The target is the amino acid-binding ACT domain protein from Oscillospiraceae.

Target sequence: MYVKQISVFMENRPGRLAEITKILSENSVDIRAINIADTTDFGILRMIVDDEENAEKVLRGNNMTANISDVIAISISDSVGAFSNVIELLKDKNISIEYIYSFIGEKSSKAVIVLKTSDLDLSINVLRENGVNVLSKEDVNNLDYAK

Starting minibinder: SLLYEYAQIFLRKIREVLAKVQADLGDQEARRELERRIDLMRQIIKEFPVSEDVKREFREIEREAAKLN

Modelled complex:
């Protein structure tokens, strides 16, 4: 039930993000979700892509510090309070949310959100038991996203 | 490795900011920068296979930073 995330530990300098995205596009890797956590000097670029094994291979071949890790993806309605409900469900189980980001160009009335939590397995169970749609890797691969 | 090189450079930068705070405990901009860099290093340690030497040096930095509160 996990989704794979690509992380890149990088220098935070002008053009670095453009360089990474160009390398990925030239190698036919499509970025579906993206997040940056940074300081003035360094950052972590986080991505969901359509081919994480190829992305890691391509980035490492271009002398970049890429790594694959597990996250979960959820689909929530765009109604007021939908996101707040997810946060409360996890809080009630003492699960910390480490970071969140959204998929790019989702065209439906639903938002697709990447979650990293202190306990991914418990998070999946809690969310599913409470009617939150936790997406499989296959579900994510089949998402209709903007071109 | 490039990961080790980047991690060592980043640790050195954290120590530079730590020294700024130690020299002027009222420097709120340096304190916020120190907190951001420590938080990012924690994320790096979780997401990348950094060496034990890097982890050990970071734990020392965390202990030193804790004394400033």
């Amino acid at each position: 039930m996990y989704v794979k995330q690509i992380s890149v530990f990088m220098e935070n300098r002008p053009g670095r993000l453009a360089e990474i995205t160009k390398i990925l596009s030239e190698n036919s890797v499509d970025i579906r979700a993206i997040n940056i956590a940074d300081t003035t000097d360094f950052g972590i670029l986080r991505m969901i892509v359509d081919d994480e094994e190829n992305a890691e291979k391509v980035l490492r071949g271009n002398n970049m510090t890429a790594n694959i890790s597990d996250v979960i993806a959820i689909s929530i309605s765009d109604s007021v309070g939908a996101f707040s409900n997810v946060i409360e469900l996890l809080k009630d189980k003492n699960i910390s949310i480490e970071y969140i980001y959204s998929f790019i160009g989702e065209k439906s009335s639903k938002a697709v959100i990447v979650l990293k939590t202190s306990d991914l397995d418990l998070s999946i169970n809690v969310l599913r038991e409470n009617g939150v749609n936790v997406l499989s890797k296959e579900d994510v691969n089949n998402l209709d996203y903007a071109k | 490795s490039l990961l080790y090189e980047y991690a060592q450079i980043f640790l050195r930068k954290i120590r530079e900011v730590l020294a700024k705070v130690q020299a002027d405990l009222g420097d709120q901009e340096a304190r916020r920068e120190l907190e951001r860099r420590i938080d990012l290093m924690r994320q790096i340690i979780k997401e990348f296979p950094v060496s034990e030497d890097v982890k050990r040096e970071f734990r020392e930095i965390e202990r030193e930073a804790a004394k400033l509160n």

All structures and outcomes here are computed predictions, and none has been checked by experiment.

Q: What does Y6Q, in the binder's first helix, do?

A: Predicted affinity is much higher, and this mutant becomes the template. Tyrosine lies against target F9, E11 and F42. Glutamine still touches F9 and adds hydrogen bonds to that residue's backbone and to target T65. Its amide probably satisfies polar groups that the ring cannot.

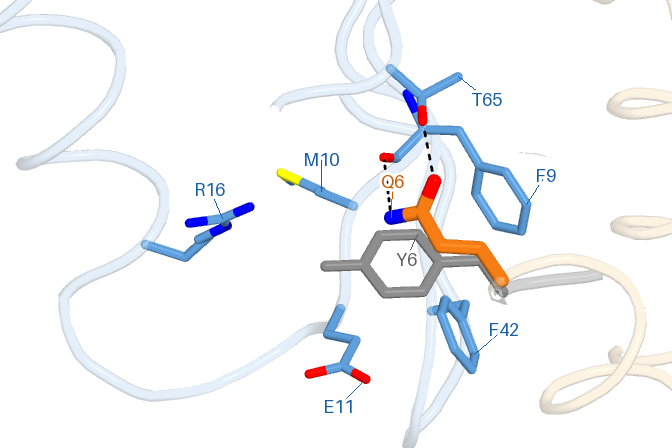
Y6Q, with the old side chain gray, the new one orange, and target residues including F9, E11, F42 and T65 blue. Throughout, dashed lines are the polar contacts of just the one model drawn; the text follows the consensus of the predictions, so the two can differ.

Q: How does L40Y, in the second helix, fare?

A: It gives a much poorer predicted binder. Leucine sits among target A37, T39, F42 and I44. Tyrosine hydrogen-bonds to the backbone there, but binder I44 and E47 both lose touch with target I44, suggesting that the larger ring displaces its neighbors.

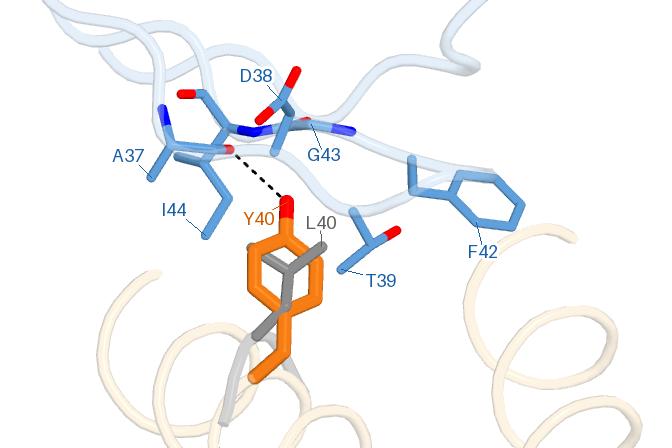
L40Y among target A37, T39, F42, G43 and I44.

Q: What about F48W, in the loop after the second helix?

A: This change is computed to be strongly unfavorable. Tryptophan keeps most of phenylalanine's partners, including target S7, V8 and F9, but loses target I44. Binder Q6 also loses its backbone hydrogen bond, so the site may be too tight for a double ring.

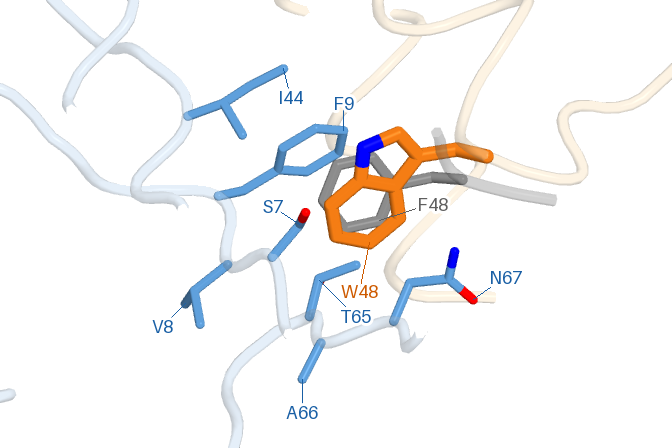
F48W beside target S7, V8, F9, I44 and N67.

Q: What happens with F10D, in the first helix?

A: It is predicted to be very harmful. Phenylalanine rests against the rings of target F9 and F42, whereas the aspartate mutant cannot be placed reliably on the target. Burying a charge beside those rings is likely to be costly.

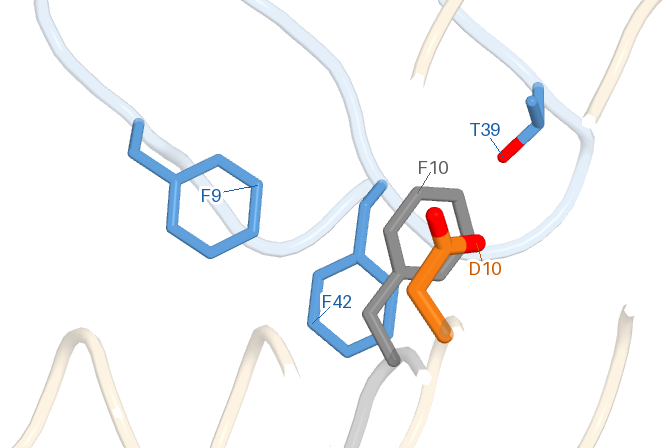
F10D with target F9, T39 and F42.

Q: How does L3T, near the start of the first helix, compare?

A: Predicted affinity is much lower. Leucine reaches target F9 and T65, while threonine makes no lasting contact, and binder Q6 loses its backbone hydrogen bond. A shorter, more polar side chain seems unable to anchor this end of the helix.

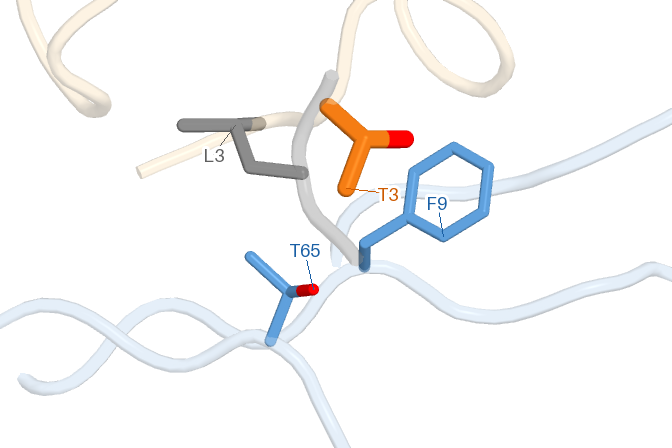
L3T near target F9 and T65.

Q: What is the effect of K13I, farther along that helix?

A: The change is predicted to be helpful and joins the template. Both side chains touch target D41, but binder Q6 now also meets target F42, and binder L40 meets target D38. The compact, nonpolar isoleucine may let the helices settle more closely around this target loop.

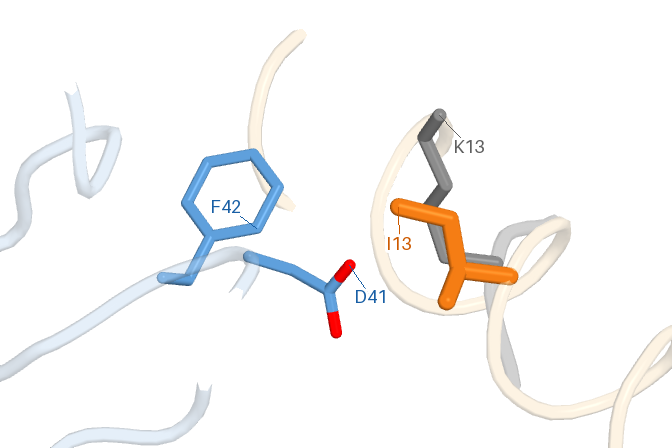
K13I next to target D41 and F42.

Q: What follows from Q6I?

A: This mutant is a far poorer predicted binder. In the template, glutamine hydrogen-bonds to target E11, T65 and the F9 backbone. Isoleucine keeps contact with target F9 and F42, but its side chain cannot form those bonds, which probably explains the drop.

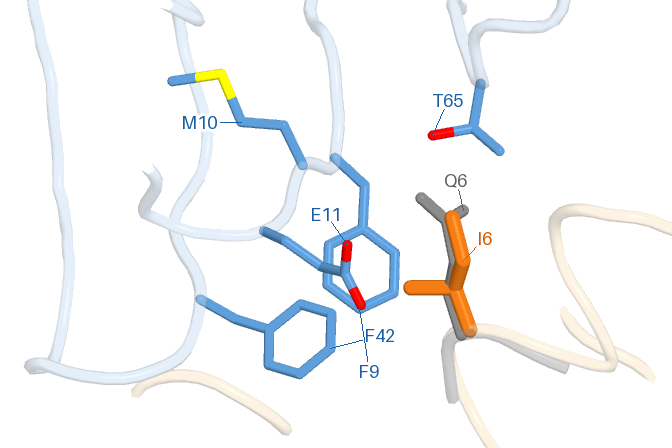
Q6I facing target F9, E11, F42 and T65.

Q: What do I9L and L40K, one in each helix, do together?

A: The pair is computed to be highly unfavorable. Binder position 9 touches target F42 either way. Lysine at 40 only grazes target D38, T39 and F42, giving up leucine's close fit. A charge in this largely nonpolar site is the likelier cause, though neither change is tested alone.

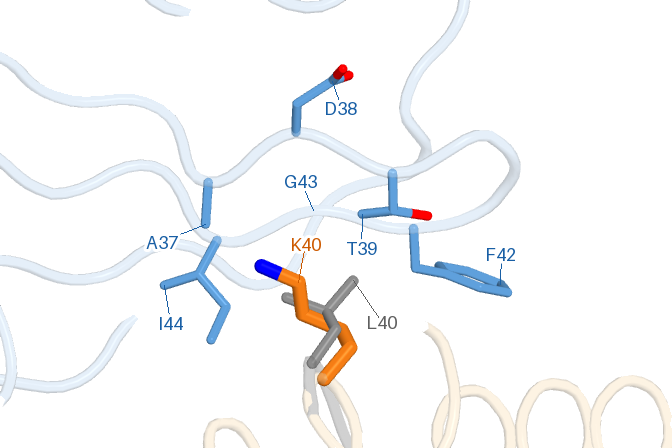
L40K amid target A37, D38, T39, F42 and I44.

Q: And A7E, in the first helix?

A: Predicted affinity is far lower. Alanine and glutamate alike only brush target F9, so the contacts do not explain the result.

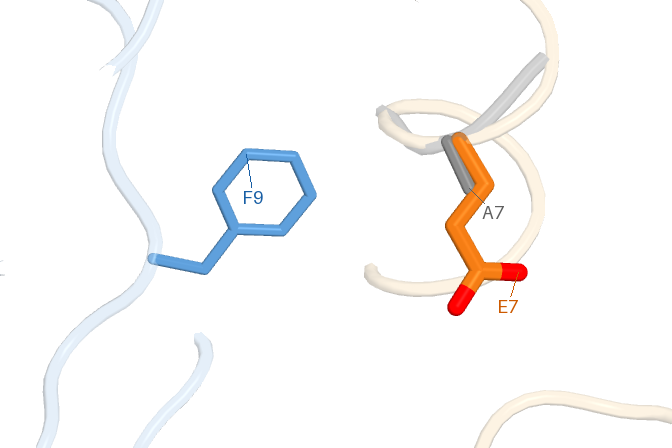
A7E near target F9.

Q: How does R36A, in the second helix, turn out?

A: It is predicted to be harmless but brings no gain, so the template keeps arginine. Either residue makes only glancing contact with target T39, suggesting that this position contributes little.

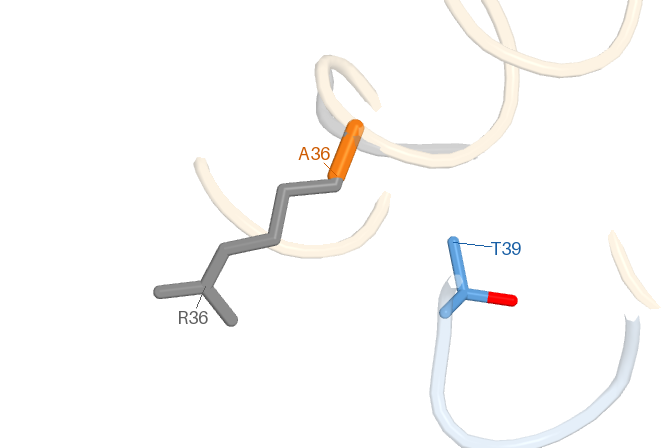
R36A beside target T39.

Q: What comes of combining L40E and I44E in the second helix?

A: Together they are predicted to be very harmful. Binder L40 and I44 cover a patch that includes target F9, F42 and I44, and with two glutamates no dependable bound arrangement emerges. The patch probably disfavors buried charge, but each change's share is unknown.

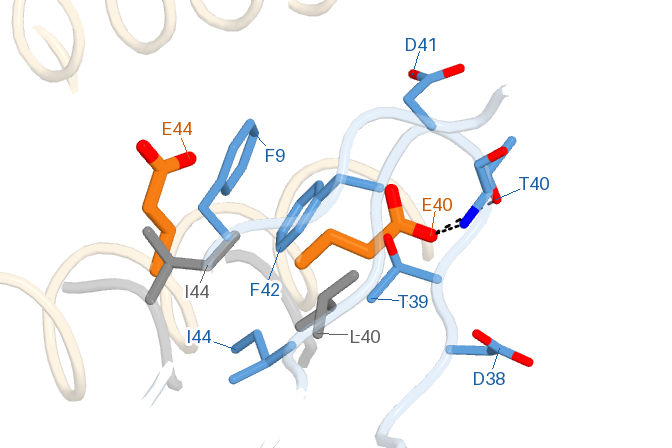
L40E and I44E with target F9, D38, T39, F42 and I44.

Q: What does R37N, also in the second helix, do?

A: Predicted affinity is about the same, and arginine stays. It forms a salt bridge with target D41 and a hydrogen bond to target T40. Asparagine gives up both but hydrogen-bonds to target T39, which may compensate.

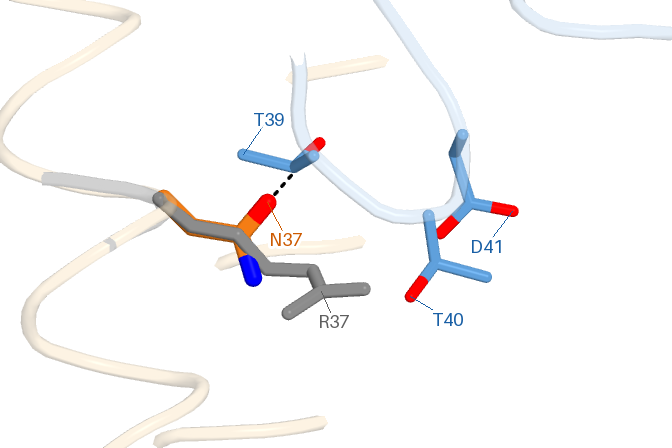
R37N by target T39, T40 and D41.

Q: How does the binder fare with I9E and I44V?

A: This mutant is a better predicted binder, and both changes enter the template. Glutamate still touches target F42, valine still touches target F9 and I44, and binder F10 gains contact with target F9. The fit may be closer, but neither change can be credited separately.

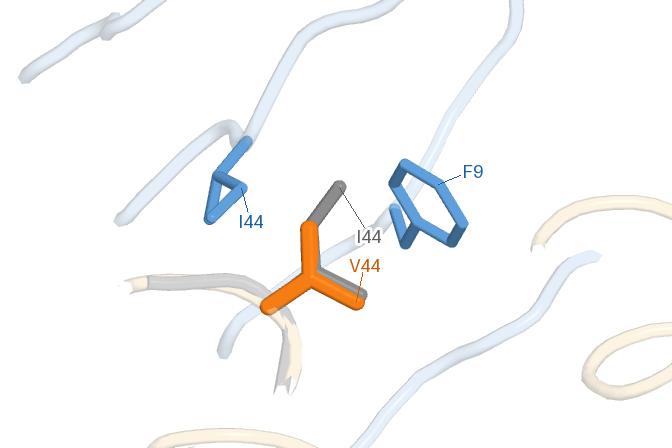
I44V opposite target F9 and I44.

Q: What about L3W with V44M?

A: The combination is computed to be strongly unfavorable. Tryptophan keeps leucine's partners, target F9 and T65, while methionine loses valine's contact with target I44. Binder Q6 loses its backbone hydrogen bond, and binder F10 parts from target F9. Extra bulk at either position could be shifting the helices.

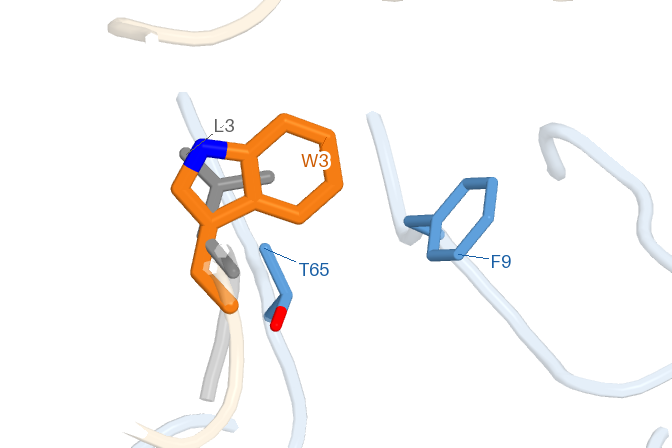
L3W against target F9 and T65.

Q: What happens with Q22E in the first helix and R36K in the second?

A: The pair is computed to be neutral and is not kept. Position 22 has no consistent target partner before or after, and lysine at 36 skims target T39 just as arginine does.

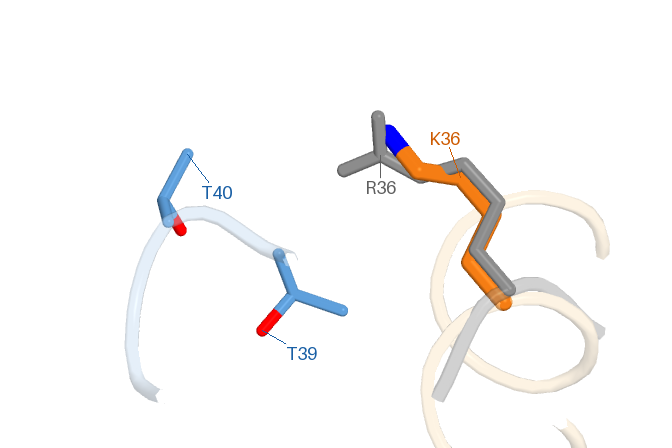
R36K near target T39 and T40.

Q: How does Q6M compare with the template?

A: Predicted affinity is lower. Methionine lies against target F9, M10 and F42 but makes none of glutamine's hydrogen bonds. As with isoleucine, nonpolar contact appears not to replace them.

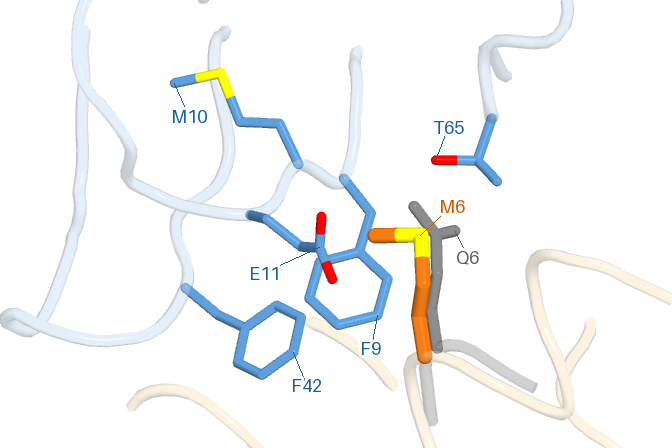
Q6M among target F9, M10, E11, F42 and T65.

Q: What is the effect of L40Q?

A: It is predicted to be very harmful. Of leucine's partners, target A37, D38, T39, F42 and I44, glutamine keeps only T39. Binder Q6 also loses its hydrogen bond to target E11. Even an uncharged polar side chain seems a poor match for this site.

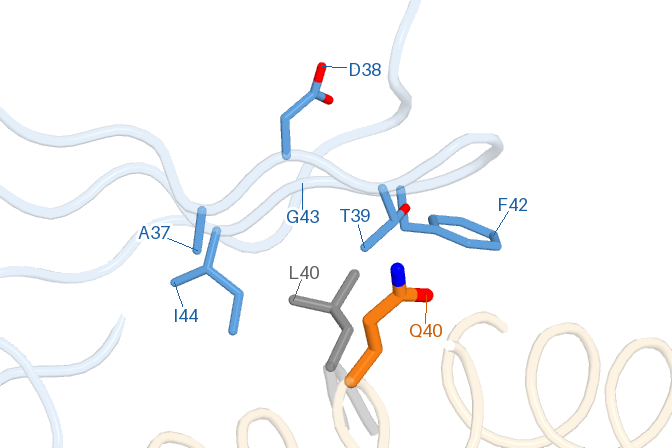
L40Q with target A37, D38, T39, F42 and I44.

The best design overall carries Y6Q, I9E, K13I and I44V, and is a far better predicted binder than the start.

Final sequence: SLLYEQAQEFLRIIREVLAKVQADLGDQEARRELERRIDLMRQVIKEFPVSEDVKREFREIEREAAKLN

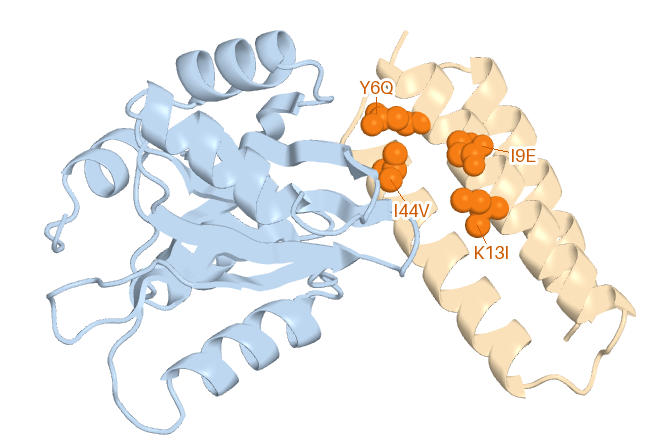
The final complex, with the target pale blue, the binder pale orange and the side chains that differ from the start as orange spheres.

The predictions favor a binder that covers target F9, F42 and I44 with closely fitting nonpolar side chains: leucine at binder positions 3 and 40, phenylalanine at 10 and 48, and a branched residue such as valine at 44. Beside this patch, they favor glutamine at 6, bonding to target E11, T65 and the F9 backbone, and isoleucine over lysine at 13.

Binder Q43, K46 and E47 add polar links to target S7, R46, N67 and E98, though their importance is untested. Binder positions 22, 36 and 37 tolerate the changes tried, and 9 accepts glutamate alongside valine at 44. In the binder, the predictions argue against charged or polar replacements at 3, 10 and 40, larger rings at 40 and 48, glutamate at 7, and giving up the hydrogen bonds at 6.